Student: The target is ribosome-binding factor A from Candidatus Tagabacteria, and the binder is a nanobody. Residues are numbered sequentially along each chain.
Target sequence: MNNHKKERLQSLFQKLISVFLQRANIKDCLITVTHIEFSENLKNVKVFVSIYPEKEENNILKILEKQKSGLKKHLASKTRMKFLPNVNLEIDKGEKNRLRIEELLNK
Starting binder sequence: EVQLVESGGGQVETGGSLRLSCQASGSSWVKHHVAWFRQRPGKEREFVATIEMYDMHNTYGSSVKGRFTISRDNAKSTVYLQMNSLKPEDTAVYYCYAYHYHDWSWGQGTQVTVSS

Modelled complex:
């Protein structure tokens, strides 16, 4: 697959998903899409999110899972893709993200 | 890496207004989502407001909705938090936070004190 085409698709999905998820964040939590990973065949996409505060991660993730059909509808309305990938939401456990947040909270 | 400096804090009476500024510098800061957080005395840092970099969509914490407005001026490398109808419970250190994939920063904070 062309790396430039894959990168553009990931940027587009990150934008569209970020807009959708920000509208869902009305519970005094910040939800951030940290990155998007497409499978090689483009049939699956992993959406990595960071949720602040950390104690709300499980609750917010459950809410977002219930909104997957709305998210796919949003993506369908904003893209020209014939077949949308399956969307999998995951918490970003990236060491840099976690360490940065923990450092600021402990200062 | 983006660097953030907050300003505009100070003391104000209940019902008053202040405008906080978050001056950003560094490459690619315009690609960052920006949020304001605050830390009230003895409390955990809490979300206040965020502005989407893609379509300028704004989201607010429930305690400030209707009173605070976040805005962004890319030409001045600045994000603002307009705080109206201030209450004593808004007394806190206010922090600017910027995030883009694998690149995030916090500012050092600016104190807001609302007297009754």
């Amino acid at each position: 697959m062309n790396n430039h085409k894959k990168e553009r698709l990931q940027s587009l999905f990150q934008k569209l998903i970020s807009v959708f998820l920000q509208r869902a964040n009305i519970k005094d939590c910040l939800i951030t899409v940290t990155h998007i990973e497409f499978s090689e065949n483009l049939k699956n996409v992993k959406v990595f999110v960071s949720i602040y505060p950390e104690k709300e991660e499980n609750n917010i993730l459950k809410i977002l899972e219930k909104q997957k059909s709305g998210l796919k509808k949003h993506l369908a309305s904003k893209t020209r893709m014939k077949f949308l990938p399956n969307v999998n939401l995951e918490i970003d456990k990236g060491e840099k993200n976690r360490l940065r947040i923990e450092e600021l909270l402990n200062k | 890496e983006v660097q953030l400096v907050e300003s505009g804090g100070g003391q104000v009476e209940t019902g008053g207004s202040l405008r906080l500024s978050c001056q950003a510098s560094g490459s690619s800061w315009v690609k960052h989502h920006v949020a304001w957080f605050r830390q009230r005395p003895g409390k955990e840092r809490e979300f206040v407001a965020t502005i989407e970099m893609y379509d300028m969509h704004n989201t607010y914490g429930s305690s400030v909705k209707g009173r605070f407005t976040i805005s962004r001026d890319n030409a001045k490398s600045t994000v603002y938090l307009q705080m109206n109808s201030l209450k004593p419970e808004d007394t806190a250190v206010y922090y600017c936070y910027a995030y883009h994939y694998h690149d995030w920063s916090w500012g050092q904070g600016t104190q807001v004190t609302v007297s009754s």

Tutor: Every structure, contact and effect on binding discussed here comes from computer prediction, not from a laboratory measurement.

Student: Does H33R, in CDR1, cost us anything in binding to the target?

Tutor: No, it is predicted to gain binding, so Arg33 enters the template. The starting design has no dependable modelled pose, which leaves His33's contacts unknown. Arg33 is modelled hydrogen-bonding to the target's Gln22 and to the backbone of its Ile31. Arginine's long, polar side chain probably suits those partners.

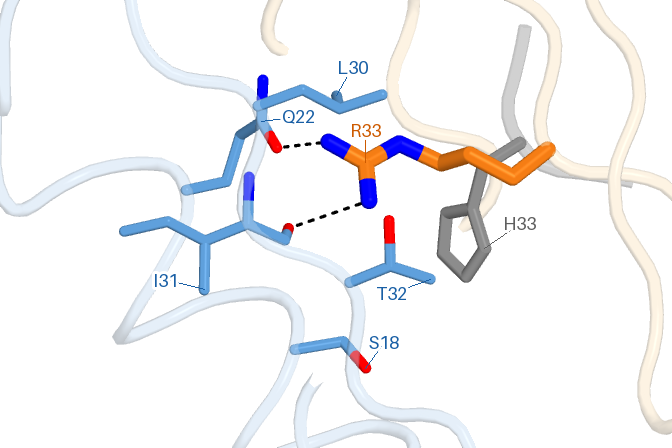
Close-up of H33R near target residues Gln22, Leu30 and Ile31, with the old side chain gray, the new one orange and the target's residues blue. Dashes in these pictures mark polar contacts in a single prediction; a bond that most other predictions lack is treated as absent in the text.

Student: Would A35E + Y99W + Y101V disrupt binding to the target? The first is in CDR1, the others in CDR3.

Tutor: Yes, the predicted loss is large, and the template stays as it was. There, the binder's Ala35 lightly touches the target's Leu30, Tyr99 packs against Thr32, Thr34 and Glu95, and Tyr101 sits against His35. The variant has no reliable pose, so its new contacts can't be read. Glu35 may suffer from placing a charge near greasy Leu30, but the three replacements can't be separated.

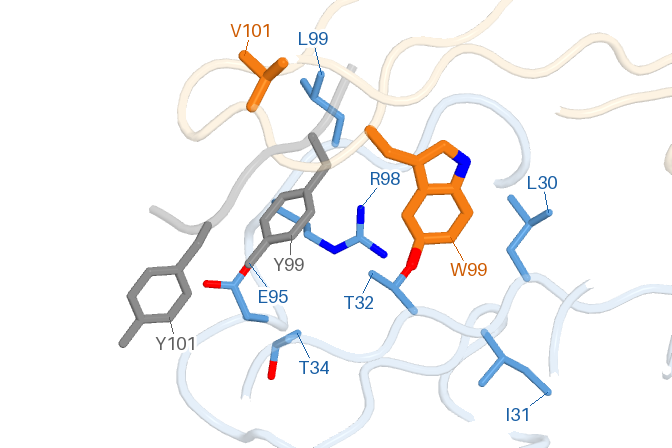
Close-up of Y99W and Y101V, with target residues Thr32, Thr34 and Glu95 among those drawn.

Student: Does R33Y + Y54F + W104F strengthen the binding of the binder to the target? That is one replacement in each CDR.

Tutor: No, binding is predicted to get weaker, and the template is kept. Its Arg33 hydrogen-bonds to the target's Gln22 and the backbone of Ile31, Tyr54 packs against Lys15, Ser18 and Val19, and Trp104 lies against Arg98 and Glu102. The variant's pose is too uncertain to show what replaces these. Tyr33 lacks arginine's charge and reach, which may contribute, though the loss belongs to the set.

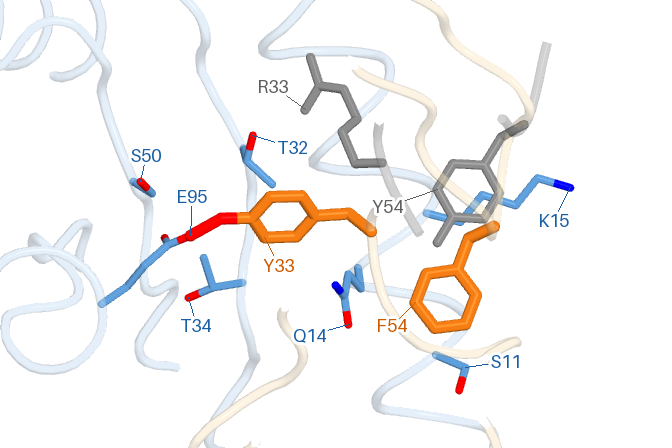
Close-up of R33Y and Y54F, with target residues Gln14, Lys15 and Thr32 among those drawn.

Student: Would D55Y, in CDR2, help or hurt the interaction with the target?

Tutor: Hurt, according to the prediction, so Asp55 stays. It packs against the target's Val19 and forms a salt bridge with Arg23. The variant's own pose is unreliable, but tyrosine has no negative charge to offer Arg23, and that is the likely problem. As a single replacement, D55Y accounts for the whole loss.

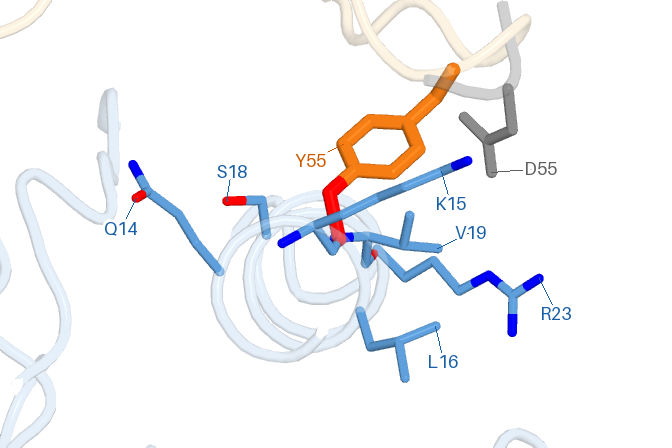
Close-up of D55Y beside target residues Val19 and Arg23.

Student: Would the Y54R + Y99A + W104Q variant bind the target less well than the template? The first is in CDR2, the others in CDR3.

Tutor: Yes, less well, by prediction, and none of the three is kept. In the template, Tyr54 packs against the target's Lys15, Ser18 and Val19, Tyr99 against Thr32, Thr34 and Glu95, and Trp104 against Arg98 and Glu102. No trustworthy pose shows the new contacts. Arg54 would bring a positive charge towards Lys15, a plausible source of repulsion, but the other two may share the blame.

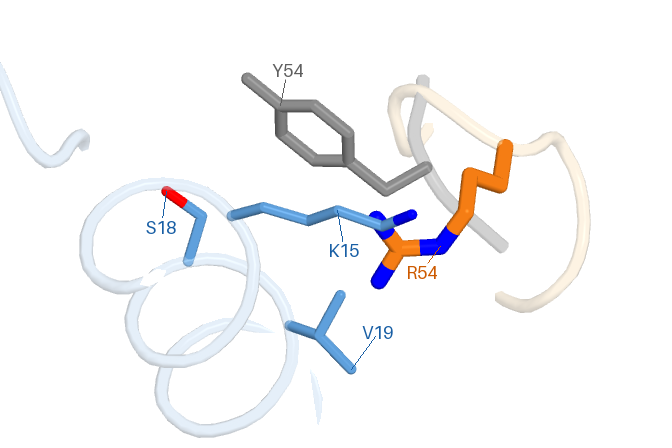
Close-up of Y54R, laid onto the earlier design's pose, near target residues Lys15, Ser18 and Val19.

Student: Could R33Y + D55Y + W104D give the binder a tighter hold on the target? Again, that is one per CDR.

Tutor: No, a much looser hold is predicted, and the template stands. At stake are Arg33's hydrogen bonds to the target's Gln22 and Ile31 backbone, Asp55's salt bridge with Arg23, and Trp104's packing against Arg98 and Glu102. The variant lacks a dependable pose. Losing the charge at position 55 probably matters, since D55Y alone is already predicted to weaken binding; the other shares are unclear.

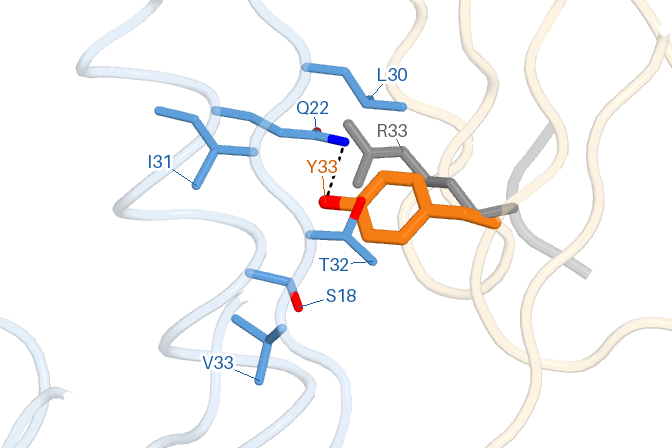
Close-up of R33Y, with target residues Gln22, Leu30 and Ile31 among those drawn.

Student: Does Y99L, in CDR3, cost us anything in binding to the target?

Tutor: No, a gain is predicted, and Leu99 joins the template. Tyr99 packs against the target's Thr32, Thr34 and Glu95; Leu99 keeps Thr32 and Glu95 but gives up Thr34. Meanwhile the binder's Arg33 now packs against Thr32, and His102 packs against and hydrogen-bonds to Asp92. The smaller side chain may leave its neighbors more room.

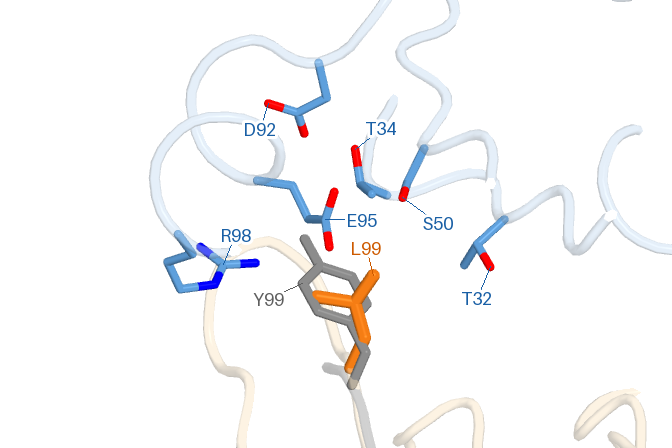
Close-up of Y99L near target residues Thr32, Thr34 and Glu95.

Student: Would H57L + N58T in CDR2, with W104Q in CDR3, disrupt binding to the target?

Tutor: No, together they are predicted to enhance it, and all three are carried forward. Position 57 keeps its backbone hydrogen bond to the target's Gln22, while Leu57 extends the packing from Gln22 to Arg23. Thr58, like Asn58, only grazes Gln22. Trp104's packing against Arg98 and Glu102 disappears, and Gln104 makes no steady contact. Tyr97 and Leu99 also lose contacts with Glu95, so the contacts don't really explain the gain, and no one replacement can claim it.

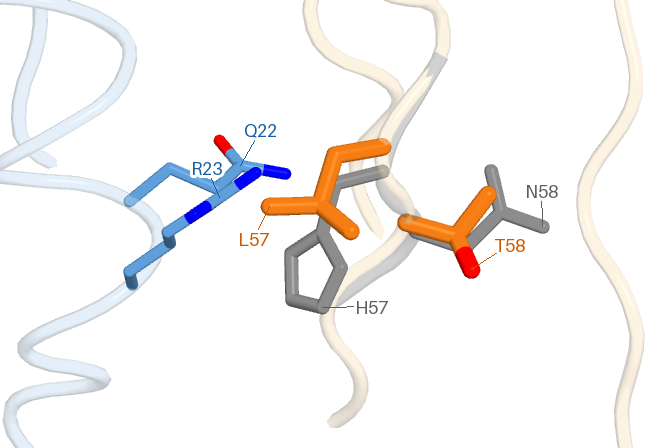
Close-up of H57L and N58T near target residues Gln22 and Arg23.

Student: Does E52L, in CDR2, strengthen the binding of the binder to the target?

Tutor: Yes, it is predicted to, and Leu52 is kept. Glu52 packs against the target's Ser18 and Gln22; Leu52 holds both and adds Val19. The binder's Leu57 also reaches Val19, although Ala35 loses its touch on Leu30. A greasy side chain probably suits Val19 better than a charged one.

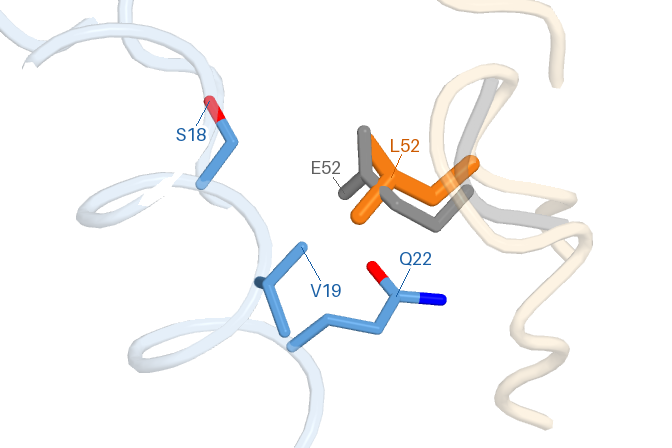
Close-up of E52L near target residues Ser18, Val19 and Gln22.

Student: Would S28T + K31I + H32F in CDR1, with D103R in CDR3, help or hurt the interaction with the target?

Tutor: Help, in the model's view, and all four enter the template. Positions 28, 31 and 32 make no steady target contact before or after. Asp103 merely brushes the target's Arg98, whereas Arg103 forms a salt bridge with Glu95 and packs against Arg98 despite their like charges. The attraction to Glu95 is a likely contributor, but the CDR1 replacements aren't tested apart from it.

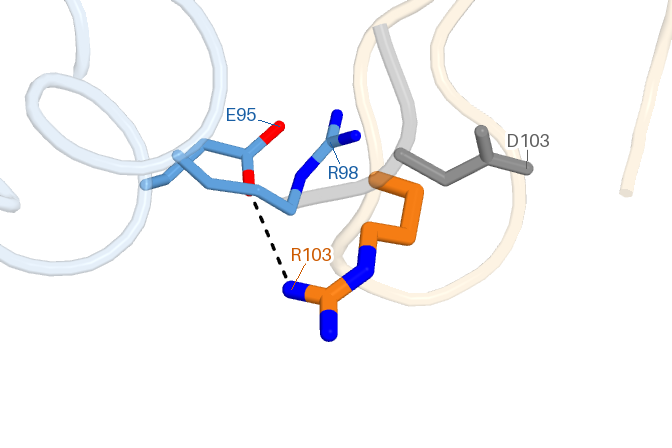
Close-up of D103R near target residues Glu95 and Arg98.

Student: Would the W29S variant, changed in CDR1, bind the target less well than the template?

Tutor: Yes, far less well, by prediction, so Trp29 stays. Neither Trp29 nor Ser29 steadily touches the target. Elsewhere, the binder's Phe47 loses Asp28, Asp55 loses Val19, and Tyr97 loses a hydrogen bond to Thr32. Those contacts don't fully explain so large a drop; perhaps the bulky aromatic ring helps hold the binder's loop in shape.

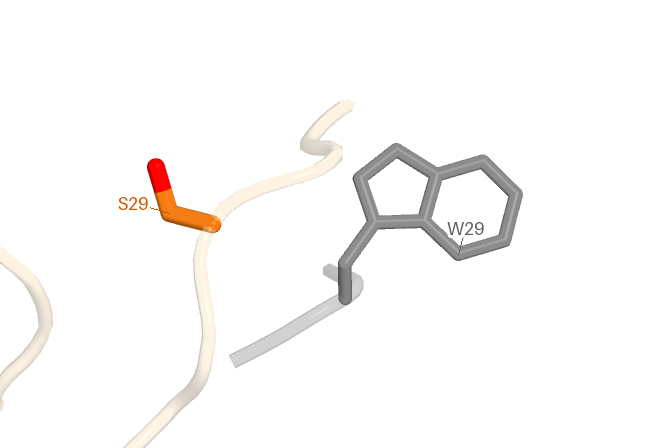
Close-up of W29S, with the old binder laid onto the new pose and no target residue close enough to be drawn.

Student: Could L52Q in CDR2, with L99A + H102I + R103E in CDR3, give the binder a tighter hold on the target?

Tutor: No, the predicted hold is far looser, and the template is unchanged. In it, Leu52 packs against the target's Ser18, Val19 and Gln22, and Leu99 against Thr32 and Thr34. His102 hydrogen-bonds to the backbone of Thr34 and packs against His35, while Arg103 pairs with Glu95. The variant has no reliable pose. Glu103 would probably repel Glu95, but four replacements share this result.

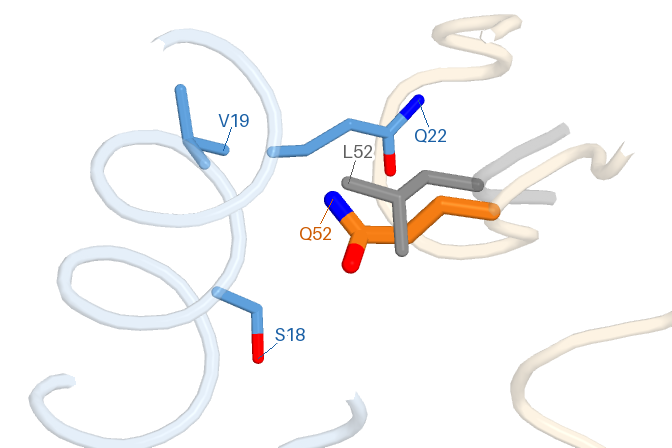
Close-up of L52Q near target residues Ser18, Val19 and Gln22.

Student: Does L52I, in CDR2, cost us anything in binding to the target?

Tutor: Yes, a large loss is predicted, and Leu52 remains. Ile52 still packs against the target's Val19 and Gln22 but loses Ser18. Farther away, the binder's Glu44 loses its salt bridge with Lys55. Leucine and isoleucine are equally greasy and similar in size, so side-chain shape is the likelier issue, though these contacts only partly explain such a drop.

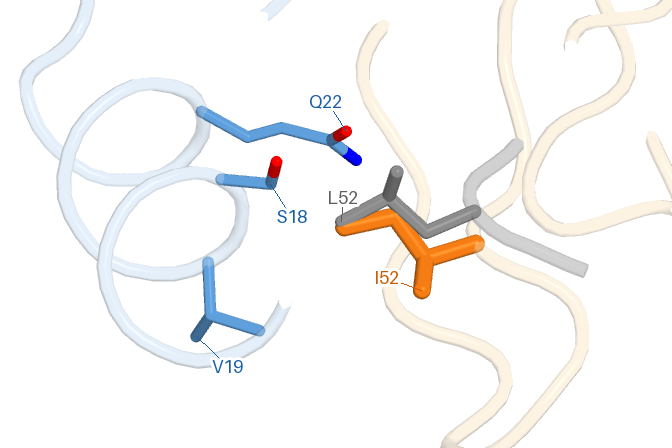
Close-up of L52I near target residues Ser18, Val19 and Gln22.

Student: Would R33K in CDR1, with T50S + D55P + T58N in CDR2, disrupt binding to the target?

Tutor: Yes, severely, by prediction, and none is adopted. The template's Arg33 hydrogen-bonds to the target's Gln22 and packs against Leu30, where Thr50 also packs. Asp55 rests against Val19, and Thr58 scarcely meets Gln22. The variant's pose can't be trusted. Ser50 offers less greasy surface to Leu30 than threonine does, one possible factor among four.

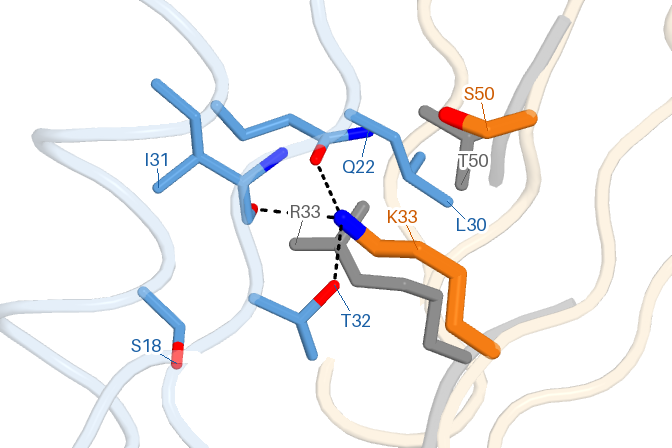
Close-up of R33K and T50S, with target residues Gln22, Leu30 and Ile31 among those drawn.

Student: Does D55E in CDR2, with L99A + H102G in CDR3, strengthen the binding of the binder to the target?

Tutor: Yes, stronger binding is predicted, and all three are carried forward. Glu55 keeps Asp55's packing against the target's Val19 and adds a salt bridge with Arg23. Ala99 only skims Thr32, and Gly102 trades histidine's side-chain contacts for a backbone-to-backbone hydrogen bond with Thr34. The binder's Arg33 gains hydrogen bonds to Thr32 and the backbone of Ile31. Glutamate's extra length may help it meet Arg23, but the gain belongs to the set.

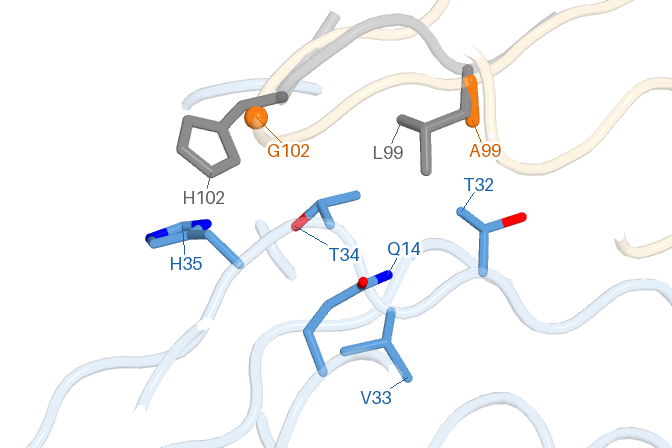
Close-up of H102G and L99A, with target residues Thr32, Thr34 and His35 among those drawn.

Student: Would L52Y + Y54W in CDR2, with Y101S in CDR3, help or hurt the interaction with the target?

Tutor: Hurt, and badly, by prediction; the template is retained. Tyr52 loses Leu52's contact with the target's Val19. Trp54 keeps Tyr54's packing against Gln14, Lys15 and Ser18 but not its hydrogen bond to Gln14. Tyr101 packs against Gln14 and His35 and hydrogen-bonds to the backbone of Ile36; Ser101 has no steady contact. Serine is probably too small to replace tyrosine there, though the shares can't be divided.

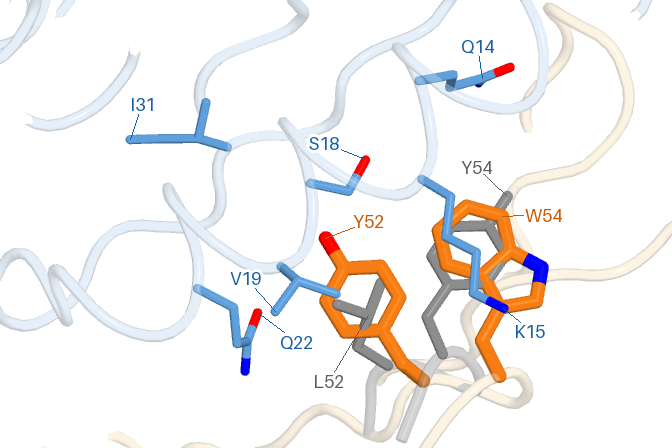
Close-up of Y54W and L52Y, with target residues Gln14, Ser18 and Val19 among those drawn.

Student: Which design is the overall best?

Tutor: The one that gained D55E + L99A + H102G. It is predicted to bind far better than the starting design, though whether it really binds is unknown.
Final binder sequence: EVQLVESGGGQVETGGSLRLSCQASGSTWVIFRVAWFRQRPGKEREFVATILMYEMLTTYGSSVKGRFTISRDNAKSTVYLQMNSLKPEDTAVYYCYAAHYGRQSWGQGTQVTVSS

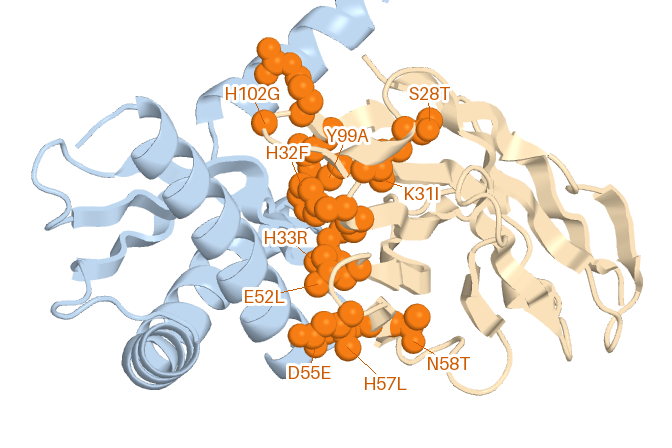
The whole final complex, with the target pale blue, the binder pale orange and the side chains that differ from the start shown as orange spheres.

Student: What does this target want from a binder?

Tutor: The predictions favor a greasy leucine at position 52, against the target's Ser18, Val19 and Gln22; even isoleucine is predicted to do much worse. At 55 they favor a negative charge facing Arg23, and tyrosine alone weakens binding. Arginine suits 33, near Gln22 and Ile31; tyrosine and lysine appear only in losing sets. Tyrosine looks best kept at 54 and 101, though every alternative there was tested in company. At 103, arginine can pair with Glu95, so a negative charge is best avoided, again with the doubt of grouped replacements. Position 99 seems to need no large aromatic: leucine alone improves on tyrosine, and alanine appears in both winning and losing sets. Finally, keep Trp29: a residue can matter to the predicted binding without touching the target.